A helical minibinder against a UbiC-associated domain

How can a helix cover a surface that mixes hydrophobic patches with charged and polar groups? It must bury the former without stranding the latter. The target here is a UbiC transcription regulator-associated domain-containing protein from Liquorilactobacillus, and a 94-residue binder lays its first and third helices across the site's strands and neighboring loops. The binding effects and structures described here come from prediction, not measurement.

Target sequence: MLRYPDVRSFSKVARESGFIPSVKIFDISQMETPEELVDEIGKRSLFVKRLYLLDGEPIMLENNYLPLPQFKDITEEDVAGSLYETFYKKYEIKKLVSKKTIISISLCNVEQSRIFEKSVGFPLFFLDTVITDEKGDIVQIGKQYIVSDRYEFSI

Starting binder, the first lead: ELSEFDRIRLDFYKIAILRAEFSRNARRLFRSRDYEEQVRYFERMERILRRLEEMYERNERFRPILSYLIKIARRYLGKAYERILETLEEERRR

Computed backbone of the complex, before any changes:
């Protein structure tokens, strides 16, 4: 059972729909912030990449950029759990505010094509967010990709 | 206390999972050769479509994604209906 409100629980929603959810961590690394994001989050970022699966099938990819040095102490254990619970407990960030939200279609790149087993250029549902704490300080930029798949009938 | 971000994230998860649930039932319907099984899967697909339509009415922010999913779901329900009719025809020939 989750320790906080279920609004953050991919796993709870998935189980209620009869799926076995899982999450894989693809990357936790410190990096130079991509140029297009520098104005929002600064020159250095902690990059966290996670893959969400239902019954072992990839369904959602999550790329998060967190400002450095502010979040330098986030560990692999923190990322394996709830990143938002880590914000609350470790950084005393009690409420996340969406500064900017974009919902659109993104096209599969080569890496995503391999992960989702779709062609390069296949449409993905895309959520792009800039998130602050209550003081307006940047906490993360989140980029989430869902397979927009037409229903596949097994061949 | 739900933040706007929490609500957006939760809705995005729900959309992903509804899409996956629809896909699972569609796959099972098309692989089945049993009429009563196919009808049960069809009814589940219809229920999921209604949930997508309800989200569409109440969630202006996600309407473009939901519109796309609803269009696709309706198309596959049409194909599923045709598949069920094929099963009935096969049973009539026995």
């Amino acid at each position: 059972m989750l320790r906080y409100p279920d609004v953050r629980s991919f796993s709870k929603v998935a189980r209620e729909s009869g799926f076995i959810p899982s999450v894989k961590i693809f990357d936790i690394s410190q990096m130079e912030t991509p140029e297009e994001l520098v104005d929002e989050i600064g020159k250095r970022s902690l990059f966290v990449k996670r893959l969400y699966l239902l019954d072992g099938e990839p369904i959602m990819l999550e790329n998060n950029y967190l400002p450095l040095p502010q979040f330098k102490d986030i560990t692999e254990e923190d990322v394996a759990g709830s990143l938002y619970e880590t914000f609350y407990k470790k950084y005393e960030i009690k409420k996340l505010v969406s500064k900017k939200t974009i919902i659109s279609i993104s096209l599969c790149n080569v890496e995503q094509s391999r992960i989702f087993e779709k062609s390069v250029g296949f449409p993905l549902f895309f959520l792009d967010t800039v998130i602050t704490d209550e003081k307006g300080d940047i906490v993360q930029i989140g980029k989430q990709y869902i397979v927009s798949d037409r229903y596949e009938f097994s061949i | 206390e739900l933040s706007e971000f929490d609500r957006i994230r939760l809705d995005f998860y729900k959309i992903a999972i509804l899409r996956a649930e629809f896909s699972r039932n569609a796959r099972r319907l098309f692989r089945s050769r049993d009429y009563e099984e196919q009808v049960r899967y069809f009814e589940r697909m219809e229920r999921i479509l209604r949930r997508l339509e309800e989200m569409y009415e109440r969630n202006e922010r996600f309407r473009p994604i939901l519109s796309y999913l609803i269009k696709i779901a309706r198309r596959y329900l049409g194909k599923a209906y045709e598949r069920i009719l094929e099963t009935l025809e096969e049973e009539r020939r026995r």

1. The first mutant combines I65F and I72A in the binder's third helix, where I65 rests on target I103 and F125, and I72 on target Y151. Following these mutations, the complex is predicted to be about equally stable, so the starting design remains the current lead. F65 adds target S104, while A72 touches target D149 and Y151, suggesting some latitude in side-chain size here.

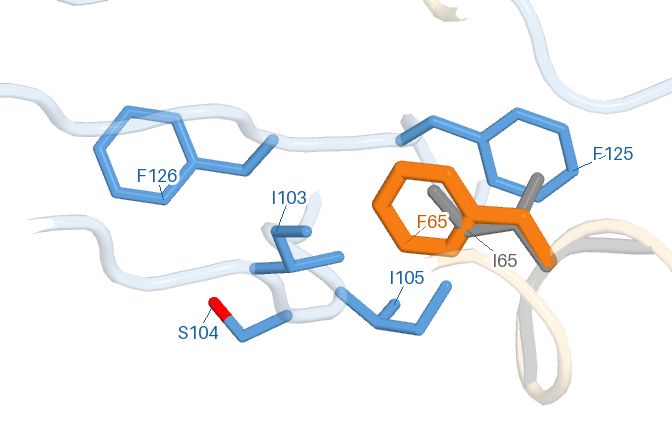
I65F beside target I103, S104 and F125, with the old side chain gray, the new one orange and target residues blue. These views use one predicted model apiece and draw its polar contacts as dashes; a bond that most other predictions lack is treated as absent in the text.

2. F5Y and F22W alter the first helix. Binder F5 lies against target Y84, L96, T129 and I131, whereas F22 has no lasting contact. Upon mutation, the complex is expected to form about as readily, and neither change is kept. Y5 hydrogen-bonds to target Y84, and W22 finds no partner. The new bond may merely repay the cost of taking a hydroxyl out of water.

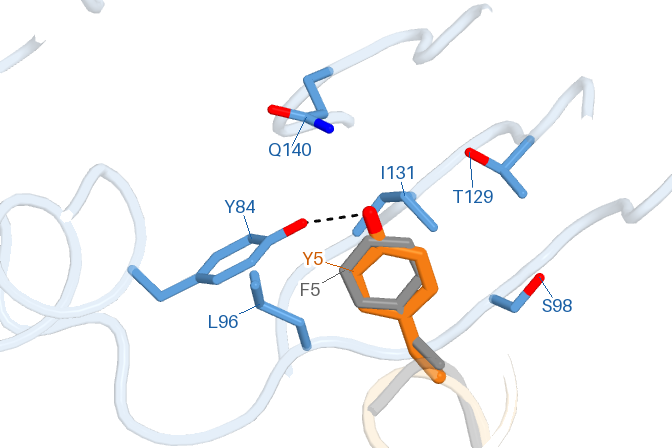
F5Y among target Y84, L96, S98 and I131.

3. F62W and L69N change a binder loop residue touching target I103 and a third-helix residue touching target F125. The mutant's affinity is estimated to be lower than that of the current lead, and it is set aside. W62 additionally reaches target L127, while N69 stays against F125. An amide is plausibly a poor substitute for leucine beside an aromatic ring, though either mutation could be responsible.

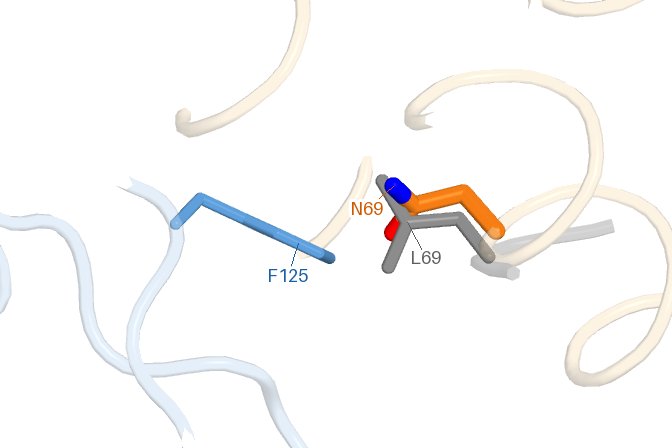
L69N next to target F125.

4. F5P replaces the ring beside target Y84 and L96, and Y13N replaces one lying on target S9, F10 and M60. Together they raise predicted affinity, making this mutant the current lead. Binder P5 sits against target L96, V97, S98 and I131, and binder N13 hydrogen-bonds to target S9. Binder R9 also gains a hydrogen bond to target Y52. Proline suits the start of a helix, and smaller residues may allow closer seating, but their contributions are not separated.

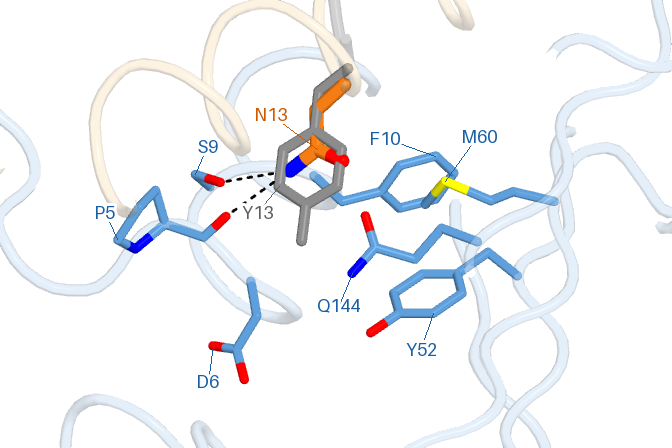
Y13N near target S9, F10 and M60.

5. S3I and F22H affect binder S3, which grazes target K95 and L96, and F22, which now touches target Y151. The mutations are predicted to leave the binder less able to bind, and both are dropped. Neither new side chain holds a steady contact, and binder E4 and P5 lose target S98. Serine can cap a helix as isoleucine cannot, which might explain the disturbance nearby.

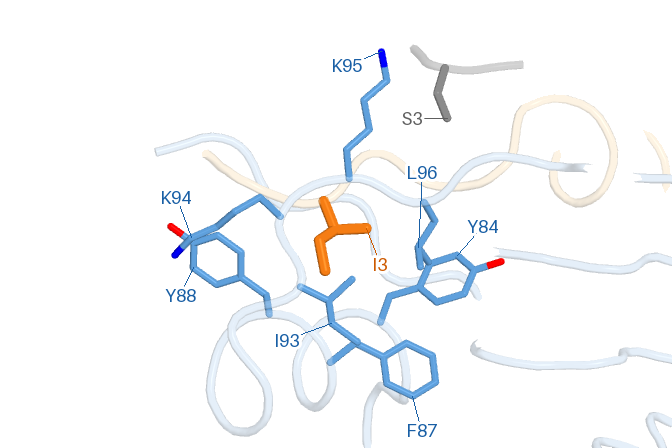
S3I near target K95 and L96, with the old binder laid onto the new pose.

6. L10S and F12V shrink two first-helix residues. Binder L10 only brushes target P5 and S9, but F12 nestles among target M60, F125, F126, L127, Q144 and I146. In this mutant, the modelled interaction is roughly preserved, and the lead stands. S10 meets target R8, while V12 retains only target L127 and I146. A new salt bridge from binder R24 to target D55 may offset the lost packing.

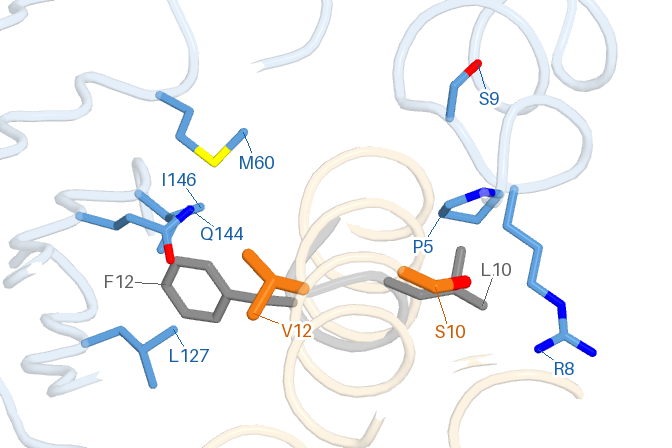
F12V and L10S with target R8, M60, L127 and I146.

7. F12W alone changes the ring in that same largely hydrophobic hollow. Following this mutation, the complex is predicted to be more stable, and W12 enters the current lead. The indole keeps the phenylalanine's partners and adds target Y145. It probably fills the hollow more completely, although the tolerance of valine argues against a simple rule based on size.

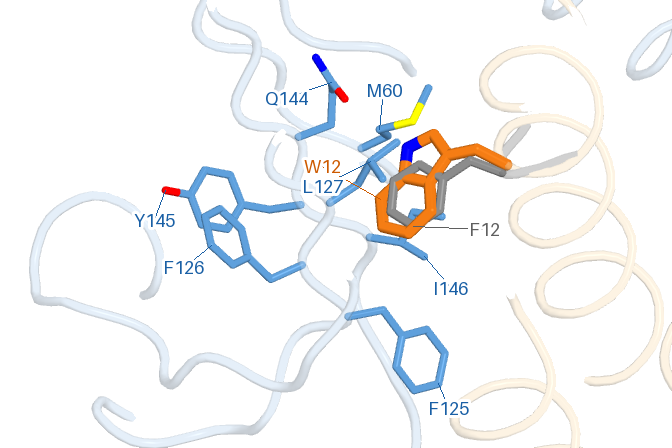
F12W among target M60, F125, L127, Y145 and I146.

8. S3Y is paired with R9N. Binder S3 lightly touches target K95 and L96, while binder R9 forms a salt bridge with target E62 and a hydrogen bond with target Y52. Upon mutation, the complex is expected to form less readily, so the lead is unchanged. Y3 only skims L96, and N9 hydrogen-bonds to target Y84 and Q144 instead. Neutral bonds may not replace the charge pair, though losing the serine could also matter.

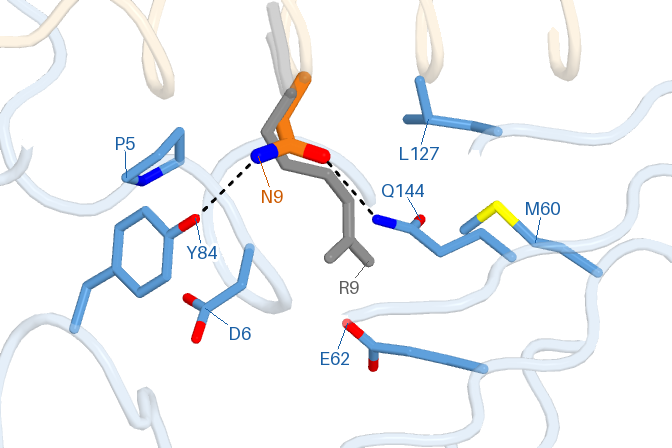
R9N with target E62, Y84 and Q144.

9. I17L and I72N alter binder I17, which covers target F10, V13, A14 and F19, and I72, now beside target D149, R150 and Y151. The mutant's affinity is estimated to be close to that of the current lead, which is retained. L17 trades target F19 for L54, and N72 hydrogen-bonds to the backbone of target D149. Both look like even exchanges.

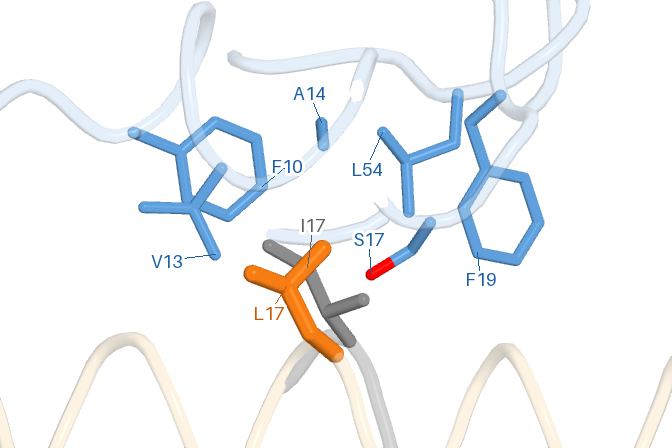
I17L among target F10, V13, F19 and L54.

10. P5F restores the ring at the binder position touching target L96, V97, S98 and I131, while I17V shortens the residue over target F10 and V13. The pair leaves predicted affinity about unchanged and is not adopted. F5 adds target R8 and Y84, whereas V17 loses target F10. A gain at one site could be masking a loss at the other.

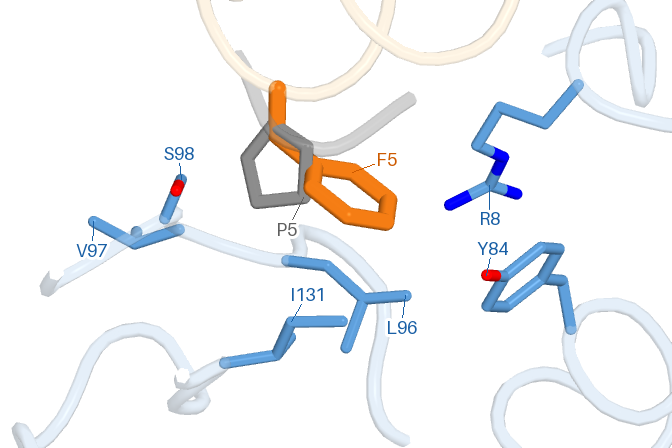
P5F beside target R8, Y84, L96 and I131.

11. P5F, again by target L96, is combined with E21M. Binder E21 hydrogen-bonds to target S17 and leans on target F19. The mutant is predicted to be about as able to bind, and the lead holds. F5 reaches target Y84, and M21 touches S17 and F19 without the hydrogen bond. The repeated tolerance of phenylalanine suggests that proline is not essential at position 5.

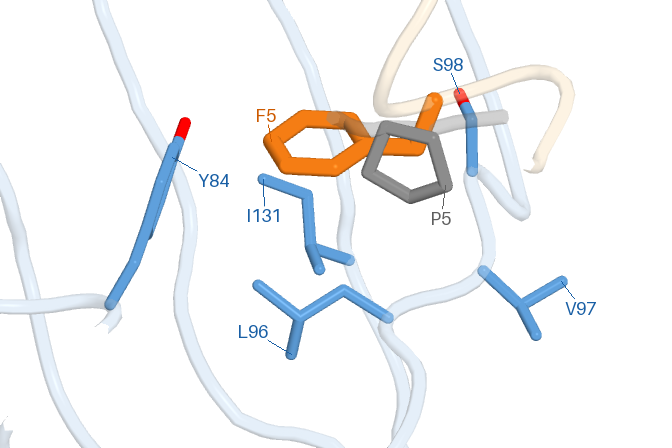
P5F with target Y84, L96, S98 and I131.

12. D6E lengthens a binder acid lying against target P5 and Y84, and P64E replaces a third-helix proline with no stable contact. In this mutant, the modelled interaction is strengthened, and it becomes the current lead. E6 keeps the same partners, E64 just reaches target I103, and binder Y68 gains target I105. These contacts explain little. Glutamate favors helices more than aspartate or proline does, so the benefit may be conformational.

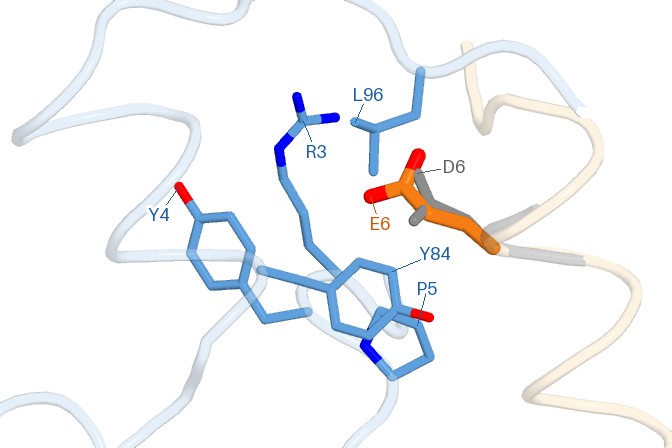
D6E next to target P5 and Y84.

13. R19A and R61E remove positive charges from the binder. R19 forms a salt bridge with target D149 and a hydrogen bond to the backbone of target V147, while R61 rests on target I103. Following these mutations, the complex is predicted to be less stable, and both arginines stay. A19 and E61 make only glancing contact with target Y151 and I103, respectively. Losing the polar anchor at position 19 is a likely cause, though it is not tested alone.

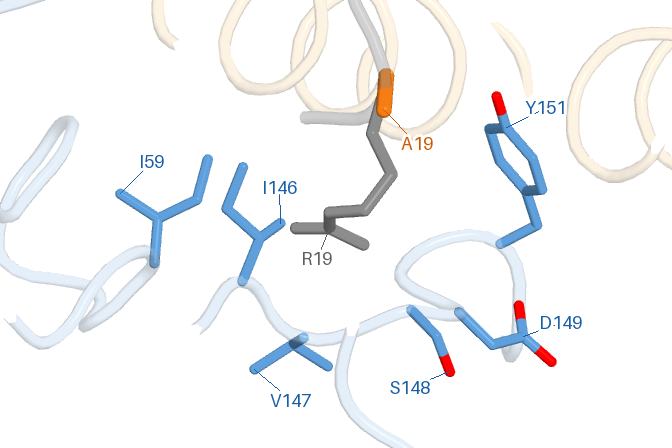
R19A near target V147, S148, D149 and Y151.

14. E6D shortens the binder acid beside target P5 and Y84, and F30W enlarges a residue lacking steady contact. Upon mutation, the complex is expected to form less readily, and the mutant is discarded. D6 loses target Y84, while W30 gains target F153. This fits a preference for glutamate at position 6, although the tryptophan may contribute to the decline.

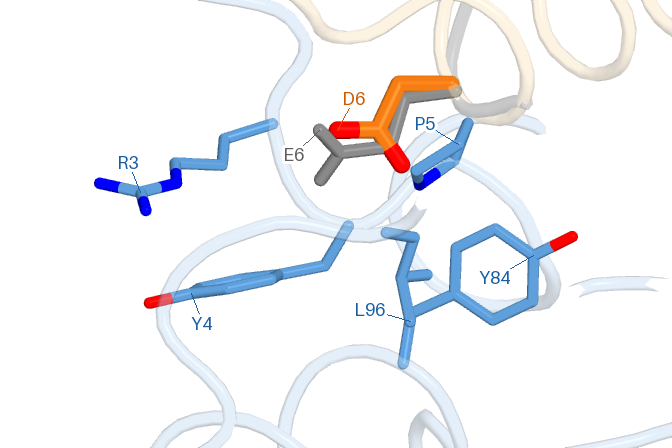
E6D beside target P5 and Y84.

15. S3T and A26V modify binder S3, now resting on target L96, and A26, which has no regular target partner. The mutant's affinity is estimated to be near that of the current lead, and neither mutation is carried forward. T3 touches target K95 and L96, while V26 remains unengaged. Threonine keeps a hydroxyl that could cap the helix.

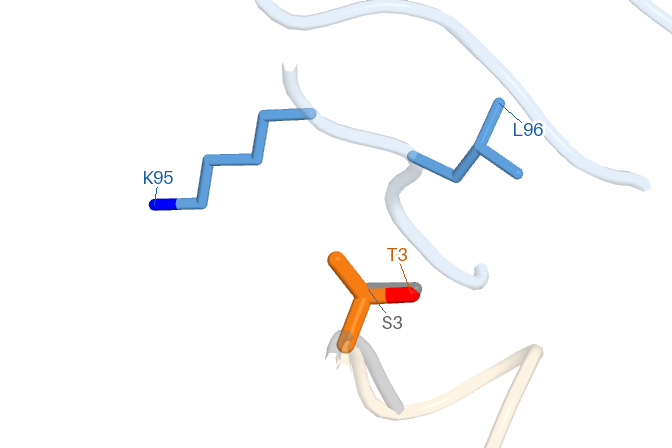
S3T with target K95 and L96.

16. F62H alone changes the binder loop ring that lies on target I103. It lowers predicted affinity, so phenylalanine stays. H62 still touches I103, but neighboring binder R61 no longer does. A polar imidazole probably suits this aliphatic surface less well. Tryptophan also appears in a mutant predicted to be weaker, so aromaticity alone may not suffice.

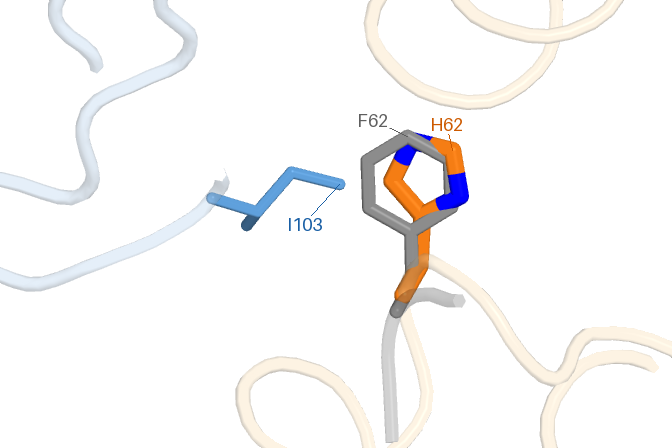
F62H against target I103.

17. S3T is tried by itself at the binder position touching target L96. The mutation is predicted to leave the binder about as able to bind, and the lead is unchanged. T3 contacts target K95 instead, consistent with either small hydroxyl residue serving here.

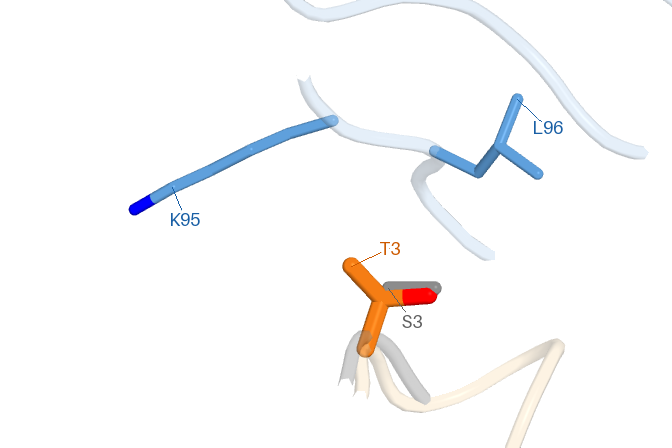
S3T near target K95 and L96.

The best design overall is mutant 12, which carries F5P, D6E, F12W, Y13N and P64E and is predicted, with a confidently modelled interface, to bind far better than the starting design.

Final binder: ELSEPERIRLDWNKIAILRAEFSRNARRLFRSRDYEEQVRYFERMERILRRLEEMYERNERFREILSYLIKIARRYLGKAYERILETLEEERRR

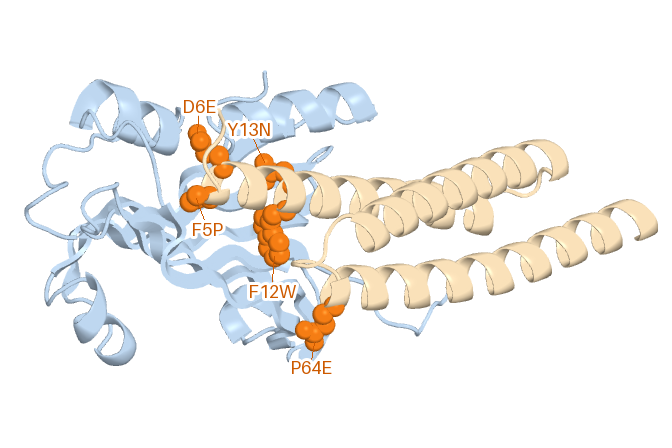
The final complex, with the target pale blue, the binder pale orange and side chains that differ from the start as orange spheres.

The predictions favor a hydrophobic center bordered by polar anchors. The clearest preference is for tryptophan at binder position 12, among target M60, F125, L127 and I146. Around it, they favor an aliphatic residue at binder position 17 over target V13 and A14, phenylalanine at 62 against target I103, and nonpolar residues at 65 and 69 on target F125.

On evidence from paired mutations, they also favor arginines at binder positions 9 and 19, facing target E62 and D149, asparagine at 13, and glutamates at 6 and 64. Position 3 suits serine or threonine, while position 5 accepts proline or an aromatic ring. The changes to avoid, by these predictions, are histidine at 62 and, less certainly, bulk at 3, an amide at 69 and removal of either salt bridge.